# Mutating a minibinder against a Bacteroidales lipid A biosynthesis acyltransferase

Target acyltransferase: MLMSKKPGKIGGTLLLCLTRPLALLPLGFHRACGRVLGRFIGKVVRYRRDVVMINLAKSFPEKRYDELAALCDRFYEHLGTIIGEALWFGGCTDAARLRRSHIVEIENPELLNRFFAEGRSVCAMYSHNGNWELIGGYVSYAYGEPLQIPENDICVIYRRLSNAAWDYFMGINRTAPLADRRNYEGMVETFSALRFILKHRSRTMLYNFITDQFPYSASSCVPVGNFLGQETLSMDGAVTLAHRLSLPLLYMGMRMKEDGNYLIRYSIIAEDASQHDPGEMLRKYYDLLEADIREQPWNYLWTHKRWK

Starting minibinder, 69 residues: MHLKEGESHKLRYEDTDGNVMVVNVTKKDGLFVAEVFYESDQEKFQKNAISLKIEELPSLLADYGFKPL

Folding the sequences together gives this model.
Amino acid sequence: MLMSKKPGKIGGTLLLCLTRPLALLPLGFHRACGRVLGRFIGKVVRYRRDVVMINLAKSFPEKRYDELAALCDRFYEHLGTIIGEALWFGGCTDAARLRRSHIVEIENPELLNRFFAEGRSVCAMYSHNGNWELIGGYVSYAYGEPLQIPENDICVIYRRLSNAAWDYFMGINRTAPLADRRNYEGMVETFSALRFILKHRSRTMLYNFITDQFPYSASSCVPVGNFLGQETLSMDGAVTLAHRLSLPLLYMGMRMKEDGNYLIRYSIIAEDASQHDPGEMLRKYYDLLEADIREQPWNYLWTHKRWK
Amino acid sequence: MHLKEGESHKLRYEDTDGNVMVVNVTKKDGLFVAEVFYESDQEKFQKNAISLKIEELPSLLADYGFKPL
Repeated sequence: MLMSKKPGKIGGTLLLCLTRPLALLPLGFHRACGRVLGRFIGKVVRYRRDVVMINLAKSFPEKRYDELAALCDRFYEHLGTIIGEALWFGGCTDAARLRRSHIVEIENPELLNRFFAEGRSVCAMYSHNGNWELIGGYVSYAYGEPLQIPENDICVIYRRLSNAAWDYFMGINRTAPLADRRNYEGMVETFSALRFILKHRSRTMLYNFITDQFPYSASSCVPVGNFLGQETLSMDGAVTLAHRLSLPLLYMGMRMKEDGNYLIRYSIIAEDASQHDPGEMLRKYYDLLEADIREQPWNYLWTHKRWK
Repeated sequence: MHLKEGESHKLRYEDTDGNVMVVNVTKKDGLFVAEVFYESDQEKFQKNAISLKIEELPSLLADYGFKPL
């Protein structure tokens, strides 16, 4: 049990009880309400609007104020939309509901399956691009070719939230579509990741790391050069673990399609991470992420103080 | 605000976290360039140069949550 402590369980359960009936409403309802919520958060509450504008201005120095403000407004609509989608996702305790929605599709599951067929675990690096709260539904997102790995062998490496009630709630919400949530061990807190991977080294696993935020500690903090035009410090845990353990290392991008649904696409960073310099692999991750951000700049989390 | 070409004016404000921010507005080529940065003896300056029309300046200030000192 790698989720929140018992005191947070009571508060988190109360949150589930309040949100569960709403989660059963259609996806379109949640998206519409999400856009309204996003406009409210951005224009009325102005939640970290200064941080968003600073980030956008530094990332896109060629843009005029009216372009930056429009992008900022579209970002807040996106932020509200991903909140609504995450609430809807929490009501997908029947994985068939999730699959029928087509909210997320994996474009190239055969890339993952190639490694799984060889009995090789995979390390995938994702980001706050798209809607990262939906990643727990992986097996439902492979429409053409199913993922050739059991649902229980898909792991998400996460950082615990400081609020125990939110941490418990989010842990349950993110695992809503799992068939056997009670026996699922794959929600693994960041600082336990190495121990977990070594414990399960005989299994073929998919390890998902989120890497794009400001480092949690000085000991896992490396410079990566420029990211979005700014000297950037990064966590190196994913590349270091993949390098040490000779794992394939992949980038996972999550683009928005014109219908508002998401498309996941994997790109290879390294076929065998032990054969590549960790710094170079980390640089490649940021290059791929920057390309995705520049193509859909509103489709990224801008409220984070990424550059301190 | 009434500026001649090349002329600048500085505005000082608090951001949402209580840090002092400076907005330096310069008239250039018929437009205005707003440079926004933190002013702290103990902190690094961050500088954003944003081109805008003068009527957009109140919106920029509101976006940054500026309060007059």

The target site combines hydrophobic helical residues (M53, I54, A57, Y65) with charged ones (R46, R49, D50, K58, R64, D66, K305). The binder meets it mainly through strand 4 and its helix. All structures and binding outcomes here are computed predictions rather than measurements. Each step mutates the template, the best binder so far; residues are the binder's unless assigned to the target.

## Step 1

D17T removes a loop salt bridge to target K305, Y38F alters a strand 3 residue against target I54, and E56W replaces a helix glutamate contacting target R64 and Y65. Following these mutations, the binder is predicted to bind far less tightly. No reliable pose emerges; the lost salt bridges may contribute.

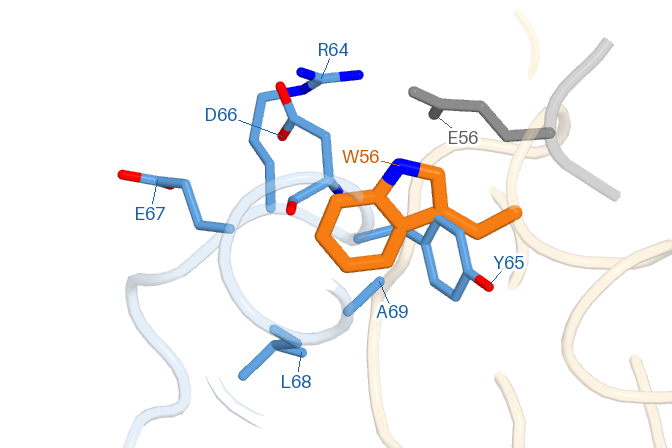
E56W overlaid on the template pose near target R64, Y65 and D66, with the old side chain gray, the new orange and target residues blue. These views use one predicted model apiece and draw its polar contacts as dashes; the text counts only contacts that most of the models share.

## Step 2

D17W replaces the partner of target K305, while K53E reverses a loop charge grazing target R64. With both present, the modelled hold loosens greatly. The binder cannot be placed confidently, so contacts offer no explanation.

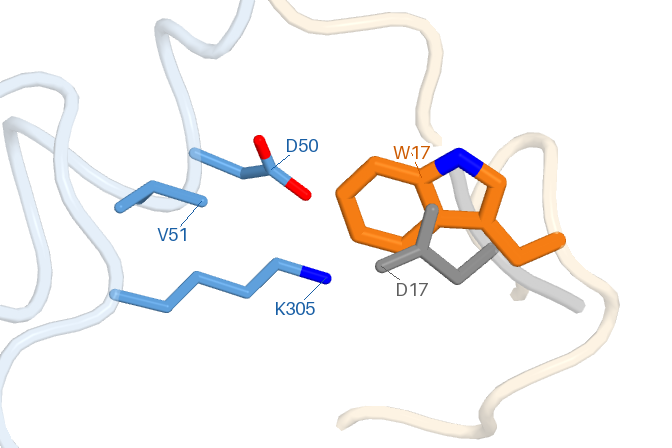
D17W overlaid on the template pose near target D50 and K305.

## Step 3

K47Y changes a strand 4 lysine skimming target K58, Y64L shrinks a helix residue against target D50, M53 and I54, and F66L alters a loop position without steady contact. Should these be adopted, the target is expected to be held more tightly. Y47 takes over from Y38 against target I54, while L64 makes only light contact. The aromatic ring may cover that hydrophobic surface better, though no mutation is isolated. This becomes the template.

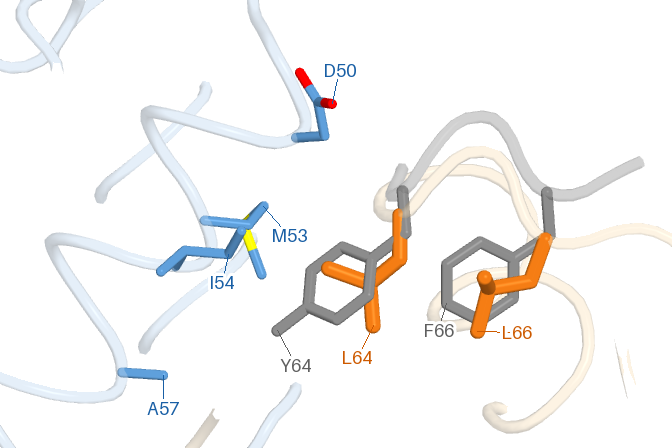
Y64L and F66L beside target D50, M53 and I54.

## Step 4

V33I lies off the interface in strand 3; A49V in strand 4 and A62R in the helix enlarge residues brushing target P61 and R46, respectively. Together they make for an essentially unchanged binder in the prediction. R62 lies against target R46, where repulsion may offset packing. The template stays.

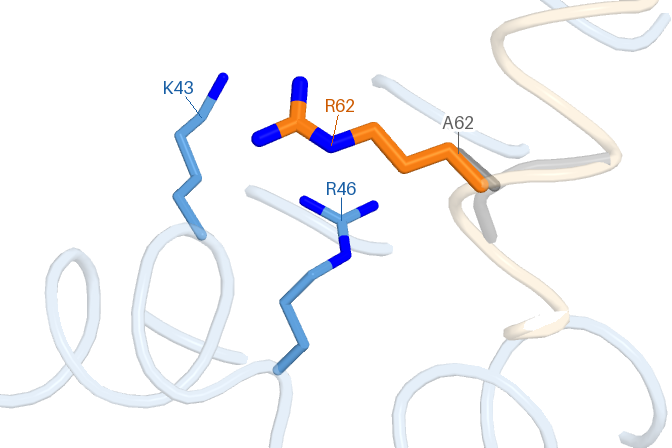
A62R near target K43 and R46.

## Step 5

Y47H changes the ring on target I54, while E56S and L60I alter helix residues against target Y65. These render the modelled binder far less sticky toward the target. Its placement is uncertain, but poorer packing at either patch could be responsible.

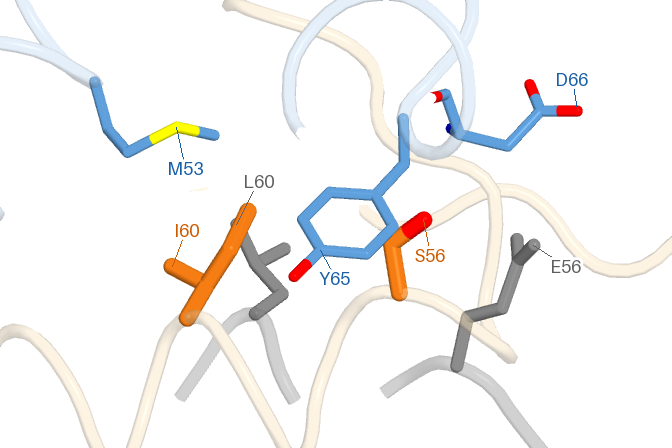
L60I and E56S overlaid on the template pose near target M53, Y65 and D66.

## Step 6

L31A shortens a strand 3 contact with target R64, D63L removes the helix's salt bridges to target R46 and R49, and L64V trims a residue grazing target M53 and I54. Following these mutations, predicted binding is much weaker, with no dependable pose. Losing the carboxylate between two arginines is a plausible cause.

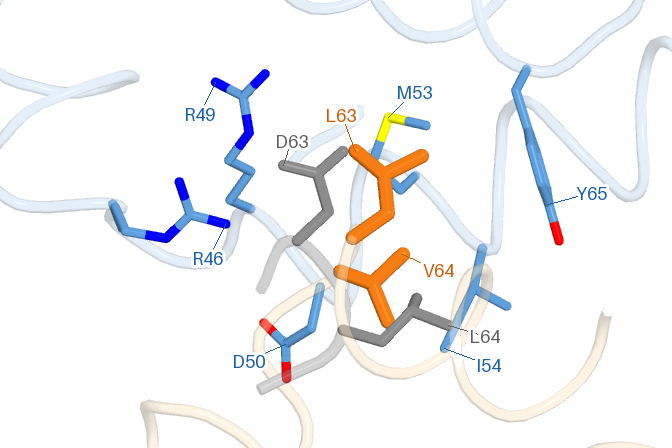
D63L and L64V near target R46, R49, M53 and I54.

## Step 7

K53L removes a positive charge near target R64, while E56F and L60H put rings at positions touching target Y65. Provided all are present, the hold is expected to loosen sharply. The pose is unresolved; the rings may crowd that tyrosine.

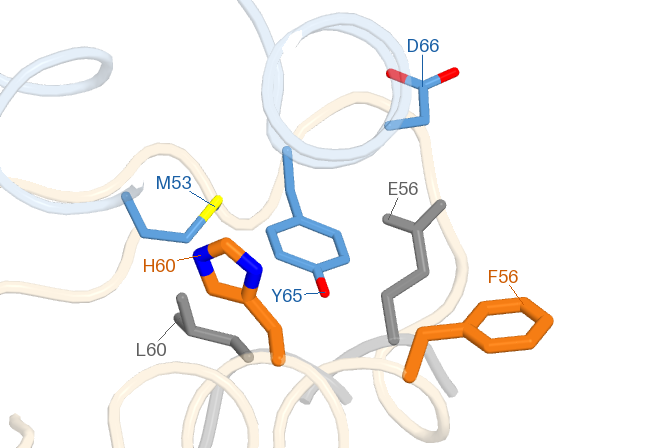
E56F and L60H overlaid on the template pose near target M53, Y65 and D66.

## Step 8

Y47R replaces the ring on target I54, S59N changes a helix contact with target Y65, and D63N neutralizes the partner of target R46 and R49. Should these be adopted, the target is predicted to be held far more weakly. R47 leaves target I54 to hydrogen-bond with the backbone of target G229. N59 adds a hydrogen bond to target Y65, and N63 hydrogen-bonds to both arginines. These bonds probably cannot replace the lost packing and charge pairing.

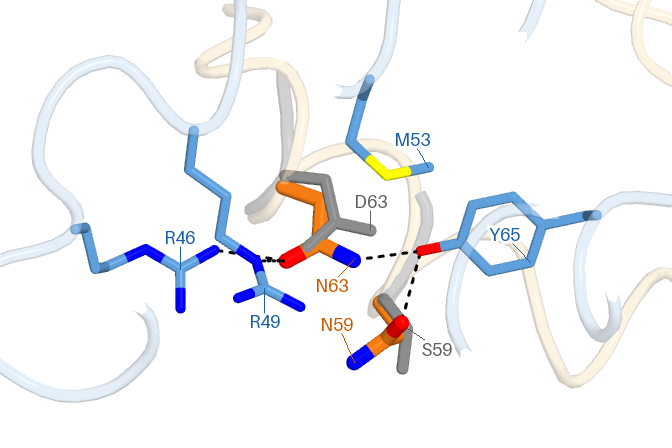
D63N and S59N near target R46, R49 and Y65.

## Step 9

S51P changes a strand 4 residue whose backbone hydrogen-bonds to that of target Y65, and L52W enlarges a loop residue against the same tyrosine. The pair makes for a much worse predicted binder. W52 retains the packing, but the backbone bond disappears, plausibly because proline lacks an amide hydrogen and constrains the strand.

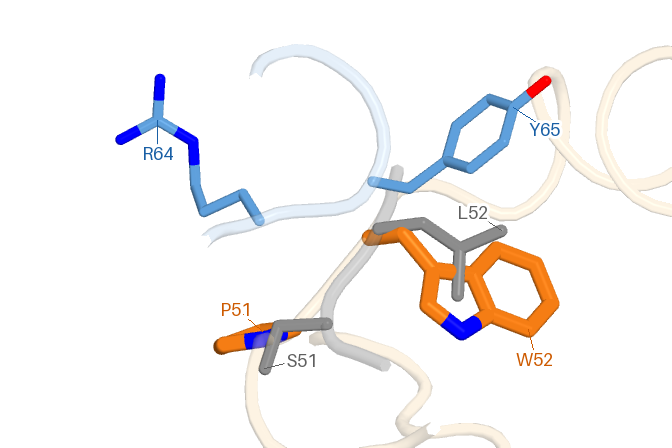
S51P and L52W beside target R64 and Y65.

## Step 10

L31I reshapes the contact with target R64, and S59D adds charge at a position touching target Y65. These leave the modelled binder about as sticky as before. D59 preserves the serine's contacts; I31 loses its own, perhaps offset by L64 settling against target D50 and I54. Neither mutation is kept.

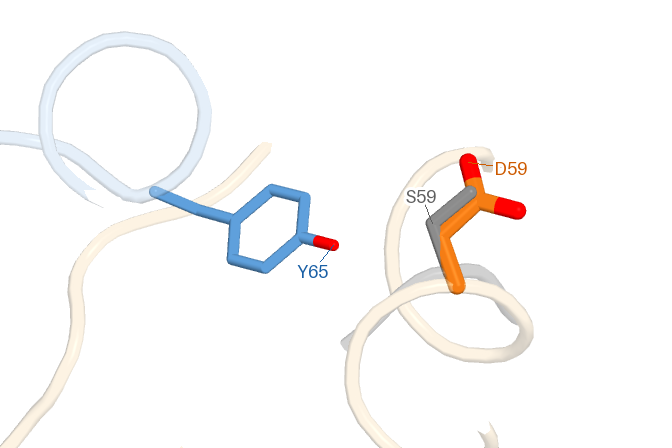
S59D beside target Y65.

## Step 11

L60M alters a contact with target Y65, and D63G deletes the side chain pairing with target R46 and R49. Following both, the binder is expected to bind far less tightly. No trustworthy pose results. Besides forfeiting the salt bridges, glycine may destabilize the helix.

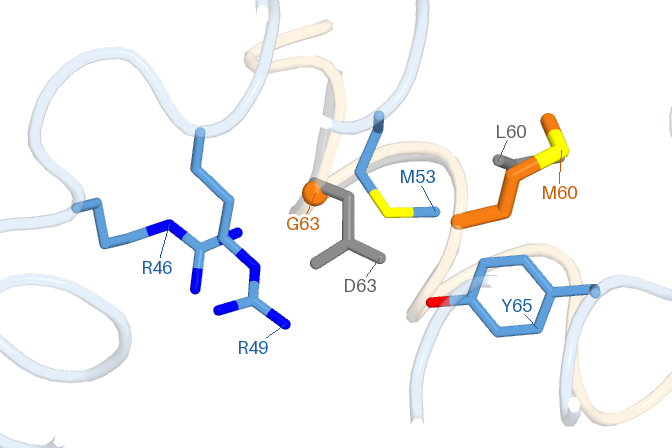
D63G and L60M near target R46, R49 and Y65.

## Step 12

L52D and S59K replace residues resting on target Y65, while K53R exchanges the positive side chain near target R64. With these present, the computed hold tightens greatly.

D52 forms a salt bridge with target R64, despite nearby target D66, and R53 has no steady contact. K59 still lies against target Y65 but loses the backbone hydrogen bond. Elsewhere, T16 hydrogen-bonds to target D50, D17 regains target K305, and I50 shifts its packing toward target E62. Exchanging repulsion for attraction at target R64 probably helps, although the mutations are not tested separately. All are carried forward.

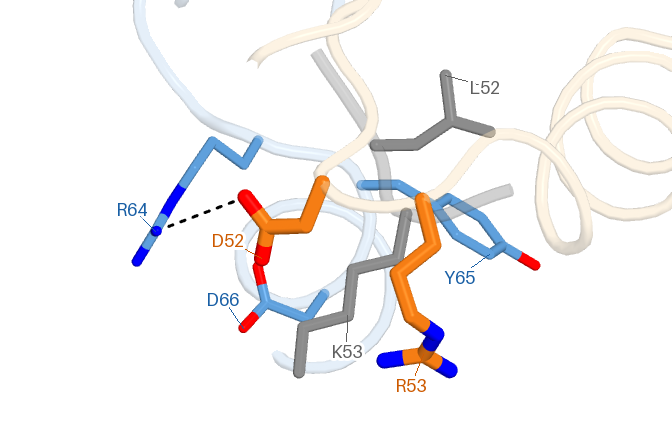
L52D and K53R near target R64, Y65 and D66.

## Step 13

Q46I changes a strand 4 residue skimming target K58, L64P replaces the leucine on target M53 and I54, and G65P stiffens a loop near target D50. Should these be adopted, the target is predicted to be held much more weakly. The binder takes a different pose, with none of these positions in steady contact. Consecutive prolines may distort the helix end.

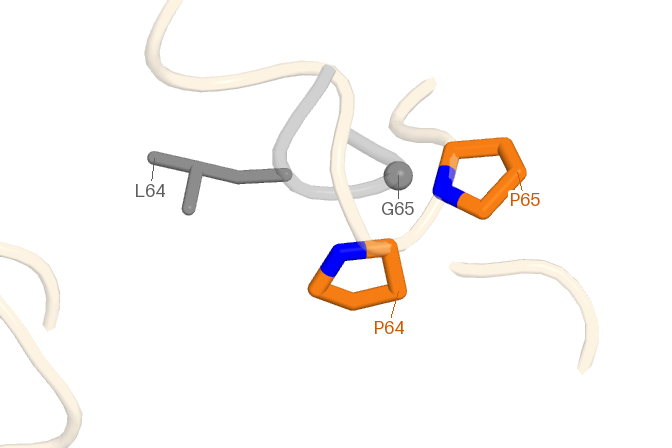
L64P and G65P, with the template overlaid on the variant's pose.

## Step 14

S51M in strand 4 and A62R in the helix change positions that currently lack steady target contact. They make for a better predicted binder, which becomes the template. M51 brushes target Y65, and R62 rests against target R46 despite their like charges. Y47 now reaches target A57, and K59 recovers its backbone hydrogen bond to target Y65. Since the step 4 combination containing A62R is neutral, the gain may depend on M51 or the changed surroundings.

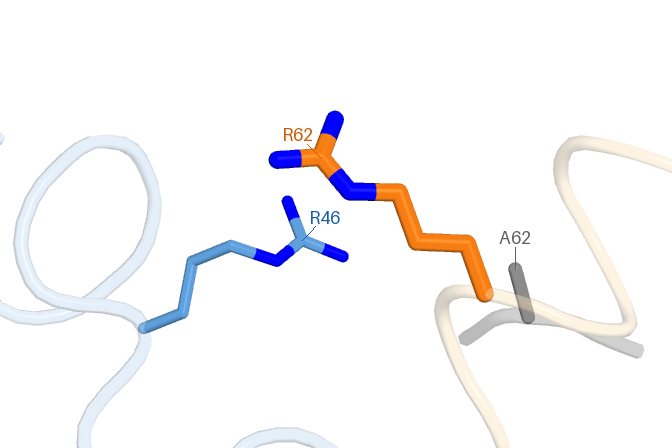
A62R beside target R46.

## Step 15

L31S shortens the leucine on target R64, Y47K replaces the ring across target I54, A57 and K58, and I50K changes a strand 4 residue against target E62 and R64. These render the modelled binder far less sticky. S31 and K47 lose contact and K50 retains little, while F45 moves onto target I54 and K58. Lost hydrophobic packing and added positive charge near basic residues are likely causes.

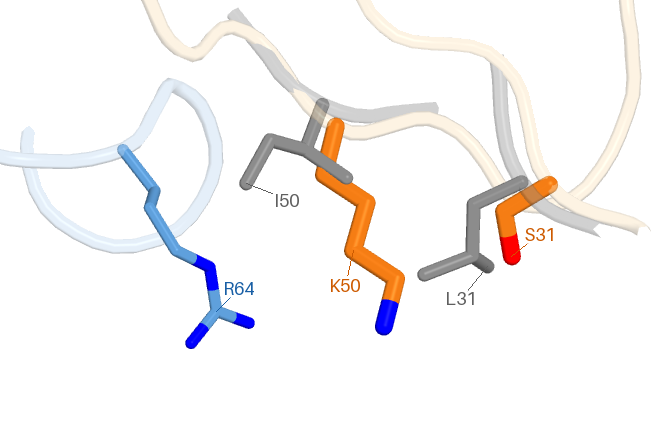
I50K and L31S near target R64, with the template overlaid on the variant's pose.

## Final design and target preferences

The best design comes from step 14 and carries K47Y, S51M, L52D, K53R, S59K, A62R, Y64L and F66L. Its interface is confidently modelled, and its predicted binding far exceeds that of the start.

Final sequence: MHLKEGESHKLRYEDTDGNVMVVNVTKKDGLFVAEVFYESDQEKFQYNAIMDRIEELPKLLRDLGLKPL

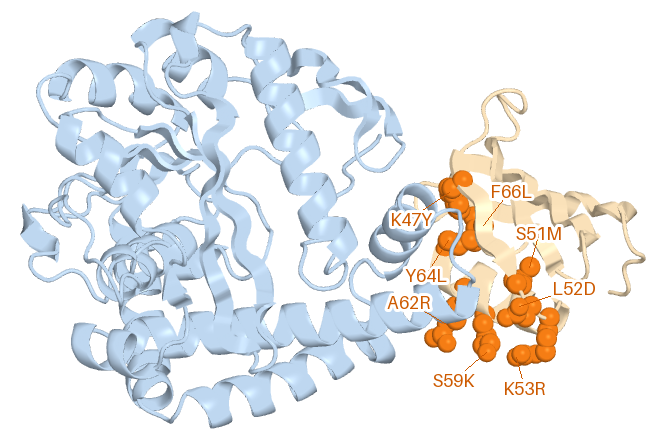
The final complex, with the target pale blue, the binder pale orange and mutated side chains as orange spheres.

The predictions favor acidic side chains facing the target's basic ones: D63 at target R46 and R49, D52 at target R64, and D17 at target K305. They also favor an aromatic at position 47 and leucine at 64 over the hydrophobic patch around target I54, with aliphatic I50 against target E62 and R64. E56, K59 and L60 surround target Y65; position 59 appears tolerant, accepting serine, aspartate or lysine.

The predictions disfavor removing the charge at 63, basic residues at 47 or 50, bulky rings at 56, replacing L60, and prolines at 51, 64 or 65. Because every step combines mutations, each preference remains an inference.